# Minibinder design against a clostridial phosphotransferase IIB subunit

The target is the lactose/cellobiose-specific IIB subunit of a phosphotransferase system from Clostridia.

Target sequence: MRSNGKRVVLVACGTGIATSTVVAERVKKIIEENAINADVVQCKMSEVASRENEADLLVTTSILPKTYKIPVVNAMGYLTGMGVEKLDQQILDYLTLKNSEVKKSNG

Starting binder sequence: SIIDRLKKYIDEFKKAKTIKDKEKVVKEAIKVLPKEQRERVVKAFKTNPNEAQFEIEIVEDGKKYILAIAREGDELGMGLIKVN

Backbone model:
């Protein structure tokens, strides 16, 4: 999370920038439609580890060779058409409630 | 053309009703790939049938496409995306 309270979503895909642009545009649409205070940042898969501390969610089409400190969503369905509504809801859940709700029950 | 062949396989994939029929279409579609890539896809589906996924770049006449293939449990997906 950025210092201004804005969440950061990393989007990284194995085949390069064009695939990650397709995925990033979908995530941006979710953010806009739900008035979420978040930014989307595209990067290379090789850059994810160094950017992890700046981000709140990783959305990727790659099978992960390791675990990261932030939540990860596999967004392959945006390319194959498989399970698109479920993916939308999963991303929305990560951006709106899960971390905040766990910490805040009486605010 | 390779892309025209893949577009036909995508149409066949959408019409296939069982996972076995979908797998058959995928096996035919990947024949447009170099042999080494095709063999990697086949091996991965045999070894990790519930988690295999691939993004395969195809360039034709200066246009770039991504062939995306993924299995999750009993579901199989295949899509062809034109990328600029």
């Amino acid at each position: 999370m950025r210092s201004n309270g804005k969440r950061v979503v990393l989007v990284a895909c194995g085949t390069g920038i064009a695939t990650s642009t397709v995925v990033a545009e979908r995530v941006k649409k979710i953010i806009e439609e739900n008035a979420i205070n978040a930014d989307v940042v595209q990067c290379k898969m090789s850059e994810v580890a160094s950017r992890e501390n700046e981000a709140d969610l990783l959305v990727t089409t790659s099978i992960l060779p390791k675990t990261y400190k932030i939540p990860v969503v596999n967004a392959m369905g945006y390319l194959t058409g498989m399970g698109v509504e479920k993916l939308d809801q999963q991303i929305l859940d990560y951006l709106t409630l899960k971390n905040s709700e766990v910490k805040k029950s009486n605010g | 053309s390779i892309i025209d062949r893949l577009k036909k396989y995508i149409d066949e994939f959408k019409k296939a009703k069982t996972i076995k029929d979908k797998e058959k279409v995928v096996k035919e579609a990947i024949k447009v790939l170099p042999k080494e890539q095709r063999e990697r896809v086949v091996k991965a589906f045999k070894t990790n049938p519930n988690e295999a996924q691939f993004e395969i770049e195809i360039v034709e006449d200066g246009k770039k496409y991504i062939l995306a293939i993924a299995r999750e449990g009993d579901e199989l997906g295949m899509g062809l995306i034109k990328v600029n």

All structures and outcomes here come from computed models of the complex, and none is measured.

## The rim near target Ile63 and Met82

Trial 1 makes the change E51N in a binder loop, where Glu51 only grazes target Ile63. Predicted binding is essentially unchanged, so the starting design remains the parent, the best design so far and the basis for the next trial. Asn51 is just as marginal a contact, suggesting that the negative charge contributes little here.

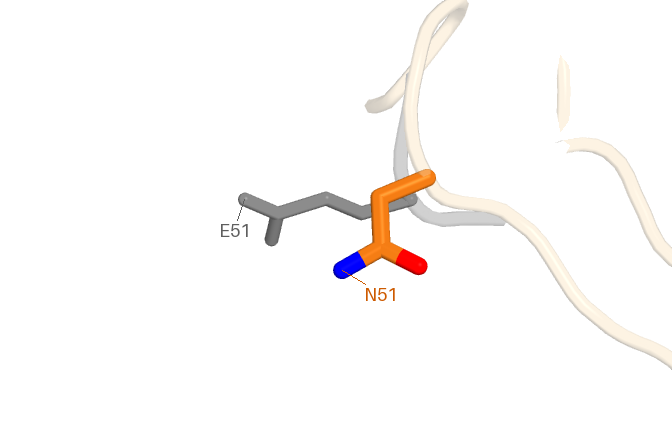
E51N, with the old side chain gray and the new one orange; target residues, blue in close-ups, are too distant to appear here. Only one of the repeated predictions is pictured each time, with dashes for its possible hydrogen bonds; the text counts only contacts that most of the models share.

Trial 2 tests E75Y on the binder's third strand, where Glu75 rests against target Met82. The variant ranks lower than the parent and is dropped. Tyr75 still meets Met82, so the contacts do not explain the loss, though a rigid aromatic ring may fit less easily than a flexible chain.

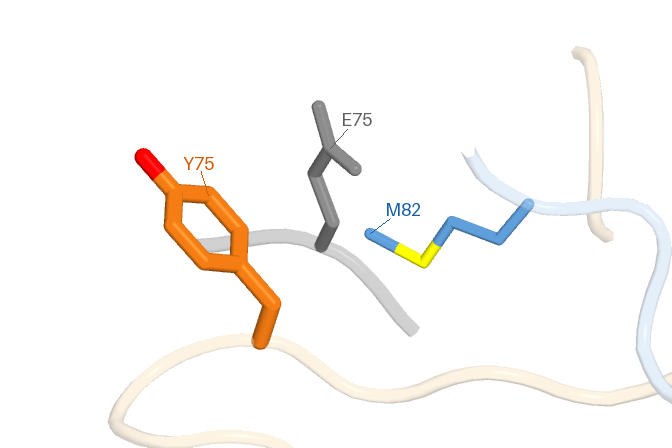
E75Y beside target Met82.

## The strands facing target Thr15, Leu79 and Met82

Trial 3 introduces E55P on the first strand. Binder Glu55 hydrogen-bonds to target Thr15 and Thr61 and lies against Thr15, Met76 and Leu79. The modelled interaction gets weaker, and the parent stays. Pro55 retains only the Met76 contact, and binder Gln53 loses its hydrogen bond to the backbone of target Thr61. Proline has little reach and no backbone NH, so it probably both underfills the site and distorts the strand.

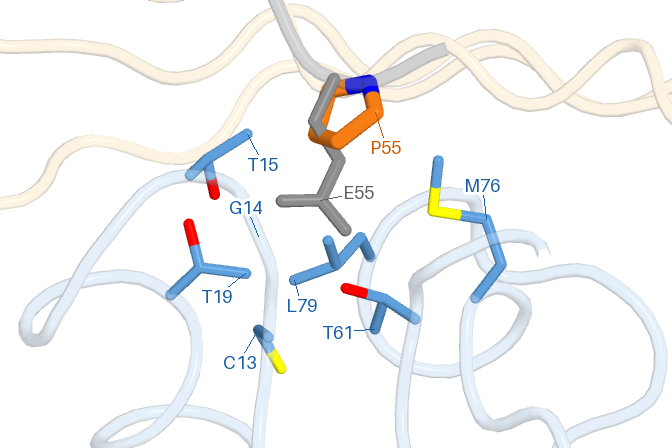
E55P with target residues including Thr15, Thr61, Met76 and Leu79.

In trial 4, I81F replaces a third-strand isoleucine that sits against target Leu79. Predicted binding is reduced, and Ile81 is kept. Phe81 reaches target Val22 as well as Leu79, but an added contact need not mean a better fit. The ring may be too bulky or the wrong shape for this aliphatic patch.

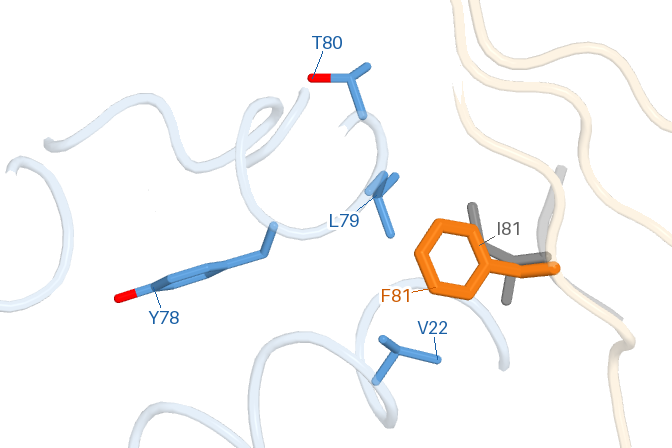
I81F among target Val22, Tyr78, Leu79 and Thr80.

Trial 5 returns to binder Glu75, which contacts target Met82, with E75M. The change is predicted to be tolerated, without a gain that would replace the parent. Met75 keeps the same contact. Taken with the tyrosine result, this suggests that flexibility matters more than charge at this position.

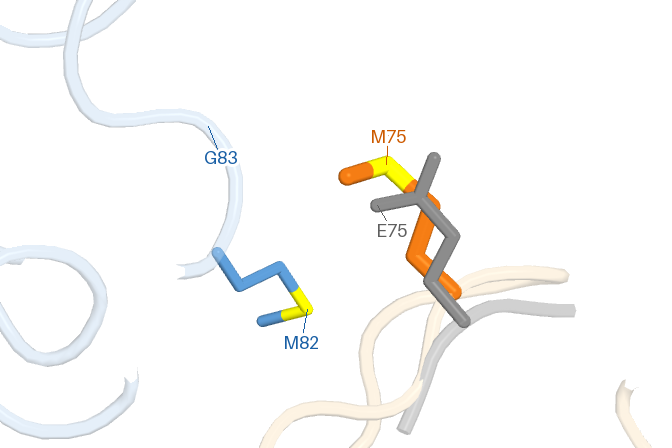
E75M near target Met82 and Gly83.

## Around the target helix at Ala18

Trial 6 combines I56Q/D74G. Binder Ile56, on the first strand, only brushes target Thr15, and the binder's loop residue Asp74 has no consistent target contact. The pair scores above the parent and is carried forward. Neither new residue holds a contact with the target, but binder Ile66 now settles against target Ala18 and Thr19. The benefit may come indirectly, from a shift in how the sheet sits, and cannot be assigned to either change alone.

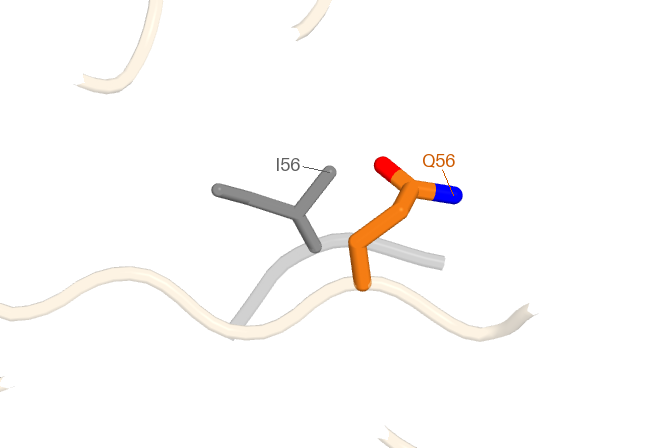
I56Q, with no target residue near enough to be shown.

Trial 7 makes K64T on the second strand, where Lys64 forms no lasting contact with the target. Predicted binding is improved, and this becomes the parent. Thr64 only skims target Ala18, while binder Glu75 loses its packing against target Met82, so the contacts offer little explanation. Threonine's preference for strands may help to steady the sheet.

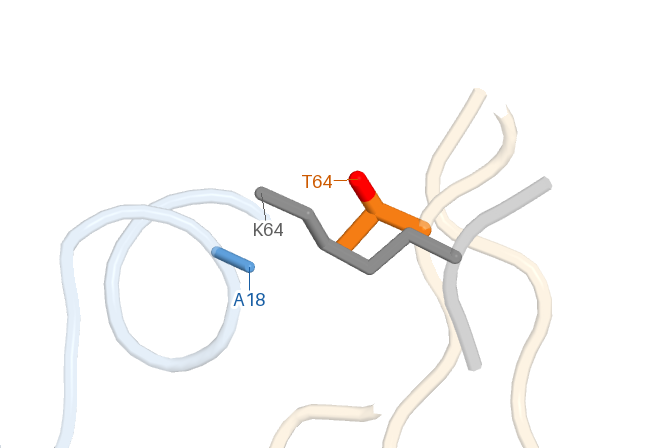
K64T near target Ala18.

Trial 8 places V83F in the binder's C-terminal loop, where Val83 lies against target Ala18 and Val22. The modelled interaction gets stronger, and the change is kept. Phe83 covers target Ala18 and Thr21. Binder Glu57 also gains contact with target Gly16 and hydrogen bonds to the backbone of Ala18 and Thr19. The ring plausibly seats the binder so that this glutamate can reach the start of the target helix.

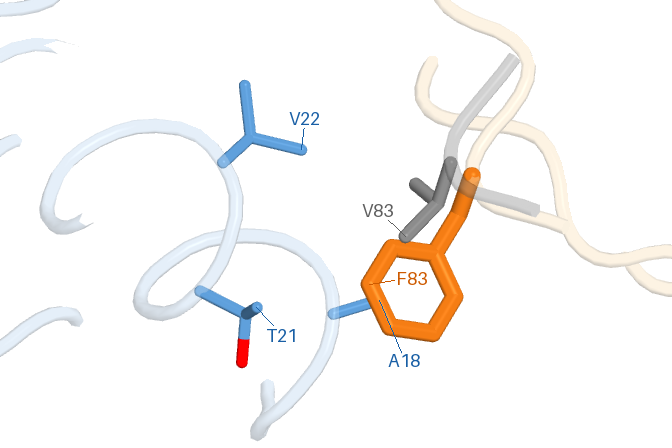
V83F with target Ala18, Thr21 and Val22.

## The edge along target Leu79 to Met82

Trial 9 shortens a second-strand side chain with E72D, where Glu72 has only a glancing contact with target Met82. The variant ranks about level with the parent and is not adopted. Asp72 is equally peripheral, which probably explains why length matters little.

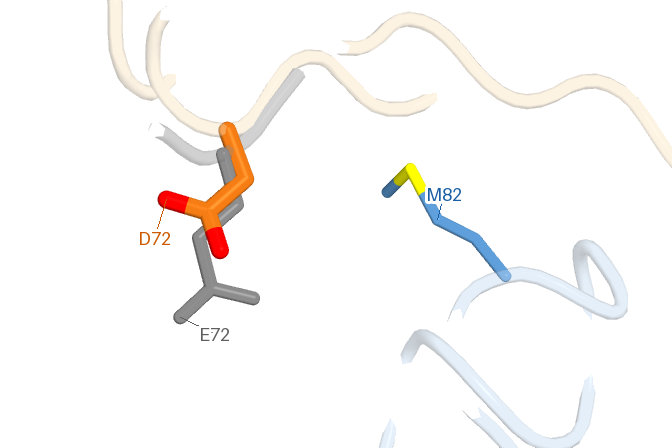
E72D beside target Met82.

Trial 10, G79H, adds a side chain on the third strand, where binder Gly79 lightly touches target Leu79 and Thr80. Predicted binding is about the same, so glycine stays. His79 hydrogen-bonds to the backbone of target Leu79 and leans on Thr80. However, binder Ala70 loses its packing with target Met76, and binder Ile81 with target Val22, so gains and losses may cancel.

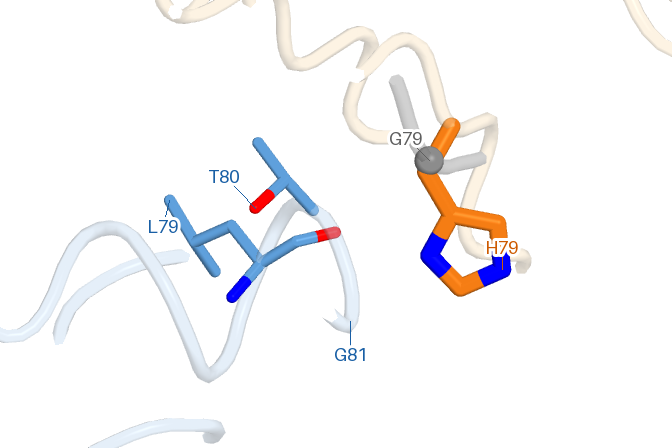
G79H alongside target Leu79, Thr80 and Gly81.

## The target loop and helix from Thr15 to Val22

Trial 11 tests E57M on the first strand. Binder Glu57 sits against target Gly16 and Ala18, hydrogen-bonding to the backbone of Ala18 and Thr19 and to the Thr19 side chain. The variant scores below the parent and is discarded. Met57 makes none of these bonds and merely grazes Ala18. The first turn of a helix exposes backbone NH groups and carries a partial positive charge, which likely suits a carboxylate better than a nonpolar chain.

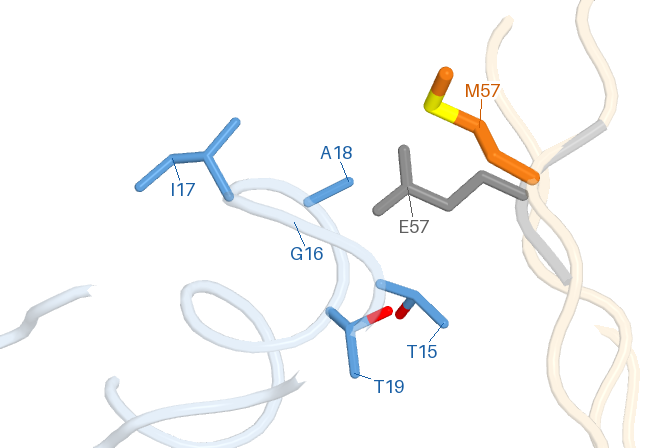
E57M with the target segment from Thr15 to Thr19.

Trial 12 reverses neighbouring charges with E55R/E57R. In the parent, Glu55 bonds to target Thr15 and Thr61 and contacts Leu79, while Glu57 bonds to target Ala18 and Thr19. Predicted binding is sharply reduced, and neither change is kept. Arg55 lies across target Thr15, Thr61, Met76 and Leu79 and bonds to the Thr61 backbone, but Arg57 hardly reaches Ala18. Binder Gln53 also loses its hydrogen bond to target Asn74. Positive charge at the helix start is a plausible cause, although this trial cannot separate the changes.

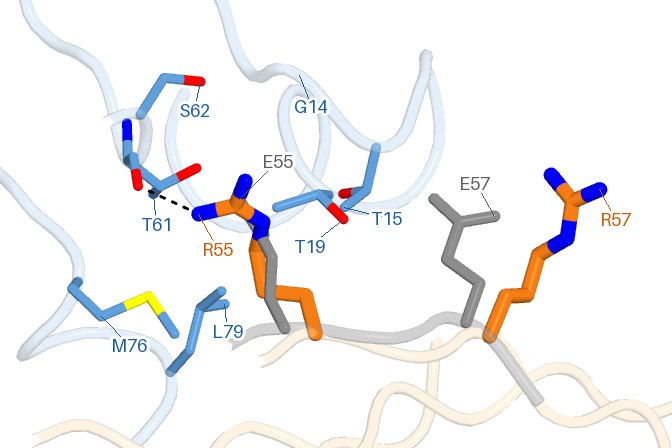
E55R/E57R with target residues including Thr15, Thr19, Thr61, Met76 and Leu79.

Trial 13 makes I81Y, with binder Ile81 now resting against both target Val22 and Leu79. The design ranks far lower, leaving the parent in place. Tyr81 keeps Val22 but gives up Leu79, and binder Glu57 loses its bond to the side chain of target Thr19. As with phenylalanine, an aromatic ring seems to fit poorly, and a hydroxyl in nonpolar surroundings may add to the cost.

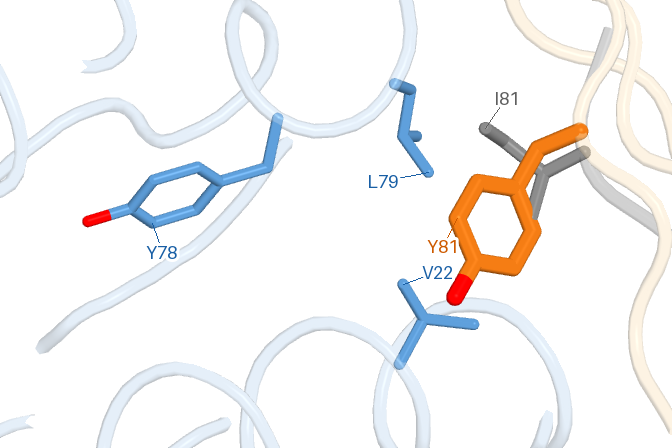
I81Y among target Val22, Tyr78 and Leu79.

## The flanks near target Ile63 and Thr80

Trial 14 pairs E51R/L76V. In this parent, loop residue Glu51 has no stable target contact, and third-strand Leu76 just brushes target Met82. Together the changes are predicted to be tolerated, but they are not carried forward. Arg51 skims target Ile63, Asn74 and Asn106, Val76 stays at the fringe of Met82, and binder Ala70 loses its packing with target Met76. Both changed positions appear too peripheral to matter much.

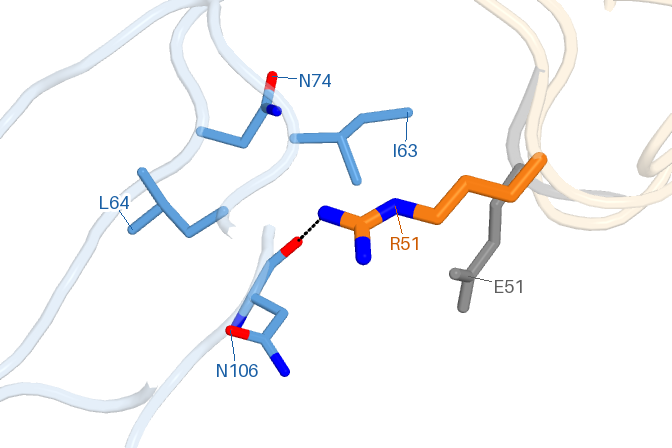
E51R near target Ile63, Leu64, Asn74 and Asn106.

Trial 15 adds a hydroxyl on the second strand through A68S, where Ala68 meets target Leu79. Predicted binding is effectively unchanged, and alanine remains. Ser68 keeps that contact and hydrogen-bonds to the backbone of target Leu79 and Thr80, while binder Glu55 loses both its bond and its packing with target Thr15. As with G79H, new hydrogen bonding along this edge seems to be offset elsewhere.

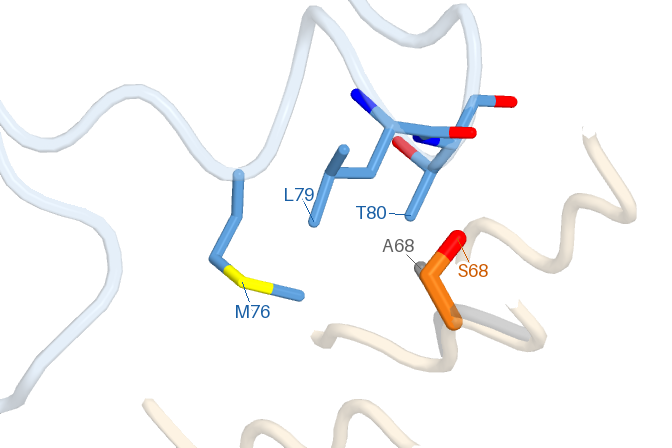
A68S with target Met76, Leu79 and Thr80.

## Across the sheet, from target Thr19 to Thr80

Trial 16 makes E57R alone, replacing the binder glutamate that contacts target Gly16 and bonds to Ala18 and Thr19. The change is predicted to be severely damaging and is rejected. Arg57 holds no steady contact with the target. This change therefore suffices for a large loss without E55R. Methionine removes the carboxylate's bonds, and arginine probably adds repulsion from the helix start as well.

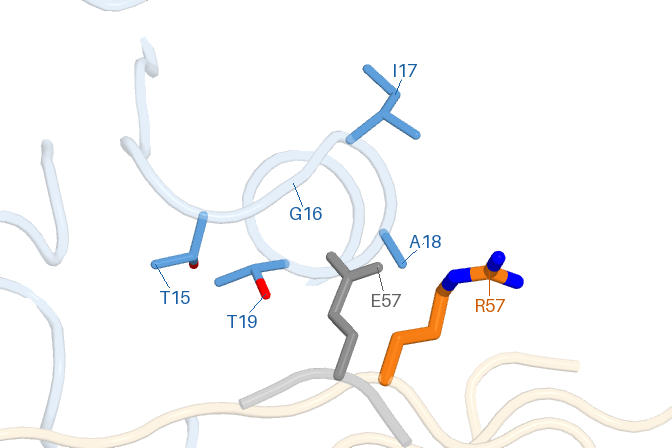
E57R with target Thr15, Gly16, Ile17, Ala18 and Thr19.

Trial 17 introduces E55I, where binder Glu55 hydrogen-bonds to target Thr15 and Thr61 and rests against Thr15 and Leu79. The change is predicted to be advantageous and joins the parent. Ile55 gives up the hydrogen bonds but fits against target Thr15, Thr61, Met76 and Leu79, and binder Glu57 gains contact with Thr15. The glutamate's bonds may not have repaid the cost of partly burying a charge. Unlike proline, isoleucine can fill the site while favoring a regular strand.

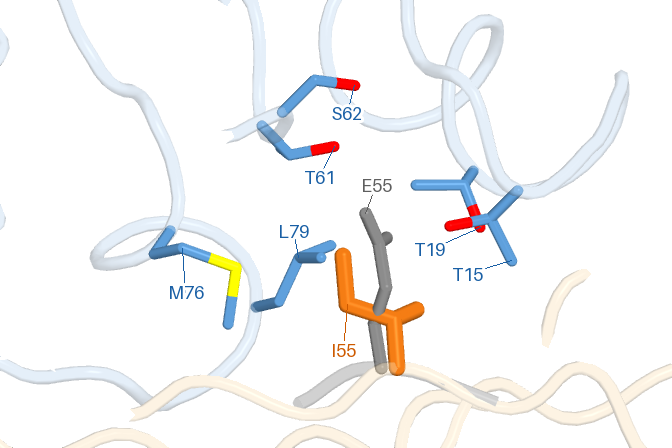
E55I among target residues including Thr15, Thr61, Met76 and Leu79.

Trial 18 tests M78V on the third strand, where binder Met78 makes only faint contact with target Thr80. The variant scores about even with the parent, which is retained. Val78 touches Thr80 just as lightly, so this side chain probably adds little to the interface.

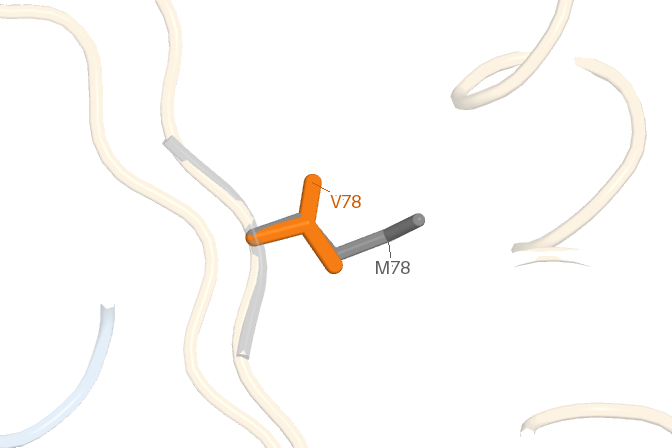
M78V, with no target residue close enough to be drawn.

## The interface as a whole

The best design is that of trial 17. It carries E55I/I56Q/K64T/D74G/V83F, ranks far above the starting design and has a confidently predicted interface.

Final binder sequence: SIIDRLKKYIDEFKKAKTIKDKEKVVKEAIKVLPKEQRERVVKAFKTNPNEAQFIQEIVEDGKTYILAIAREGGELGMGLIKFN

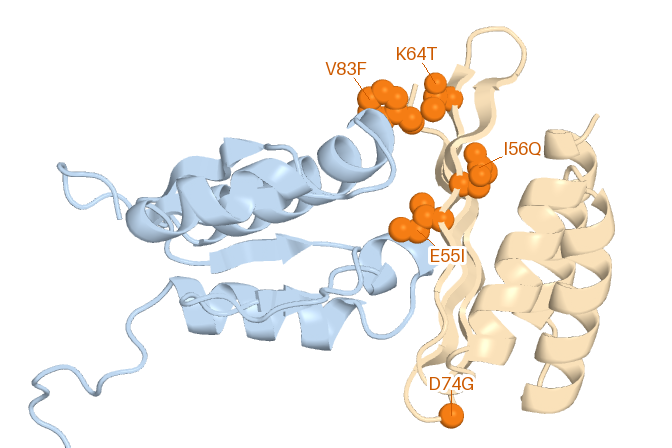
The final complex, with the target pale blue, the binder pale orange and side chains that differ from the start shown as orange spheres.

The predictions favor a binder sheet that combines an acidic anchor with closely fitted nonpolar side chains. The anchor is Glu57, which bonds to target Ala18 and Thr19 at the start of their helix. Nearby position 55 does best, among the residues tried, with a branched hydrophobic isoleucine between target Thr15, Thr61, Met76 and Leu79. Binder Gln53, never varied, adds a hydrogen bond to the target Thr61 backbone and contacts Ile63 and Met76.

Binder position 81 favors aliphatic isoleucine against target Val22 and Leu79, whereas position 83 benefits from an aromatic ring over target Ala18 and Thr21. Binder Ile66, Ala68 and Ala70 complete the nonpolar face, though of these only Ala68 is tested. Binder Thr64 and the Gln56 and Gly74 pair are also favored, apparently for indirect reasons.

The models argue against removing the acid at binder position 57, especially for arginine, and against proline at 55, aromatic rings at 81 and tyrosine at 75. The changes tried at peripheral positions 51, 72, 76 and 78 bring no predicted gain, and neither do added hydrogen bonds to the backbone of target Leu79 and Thr80 that come with lost contacts elsewhere.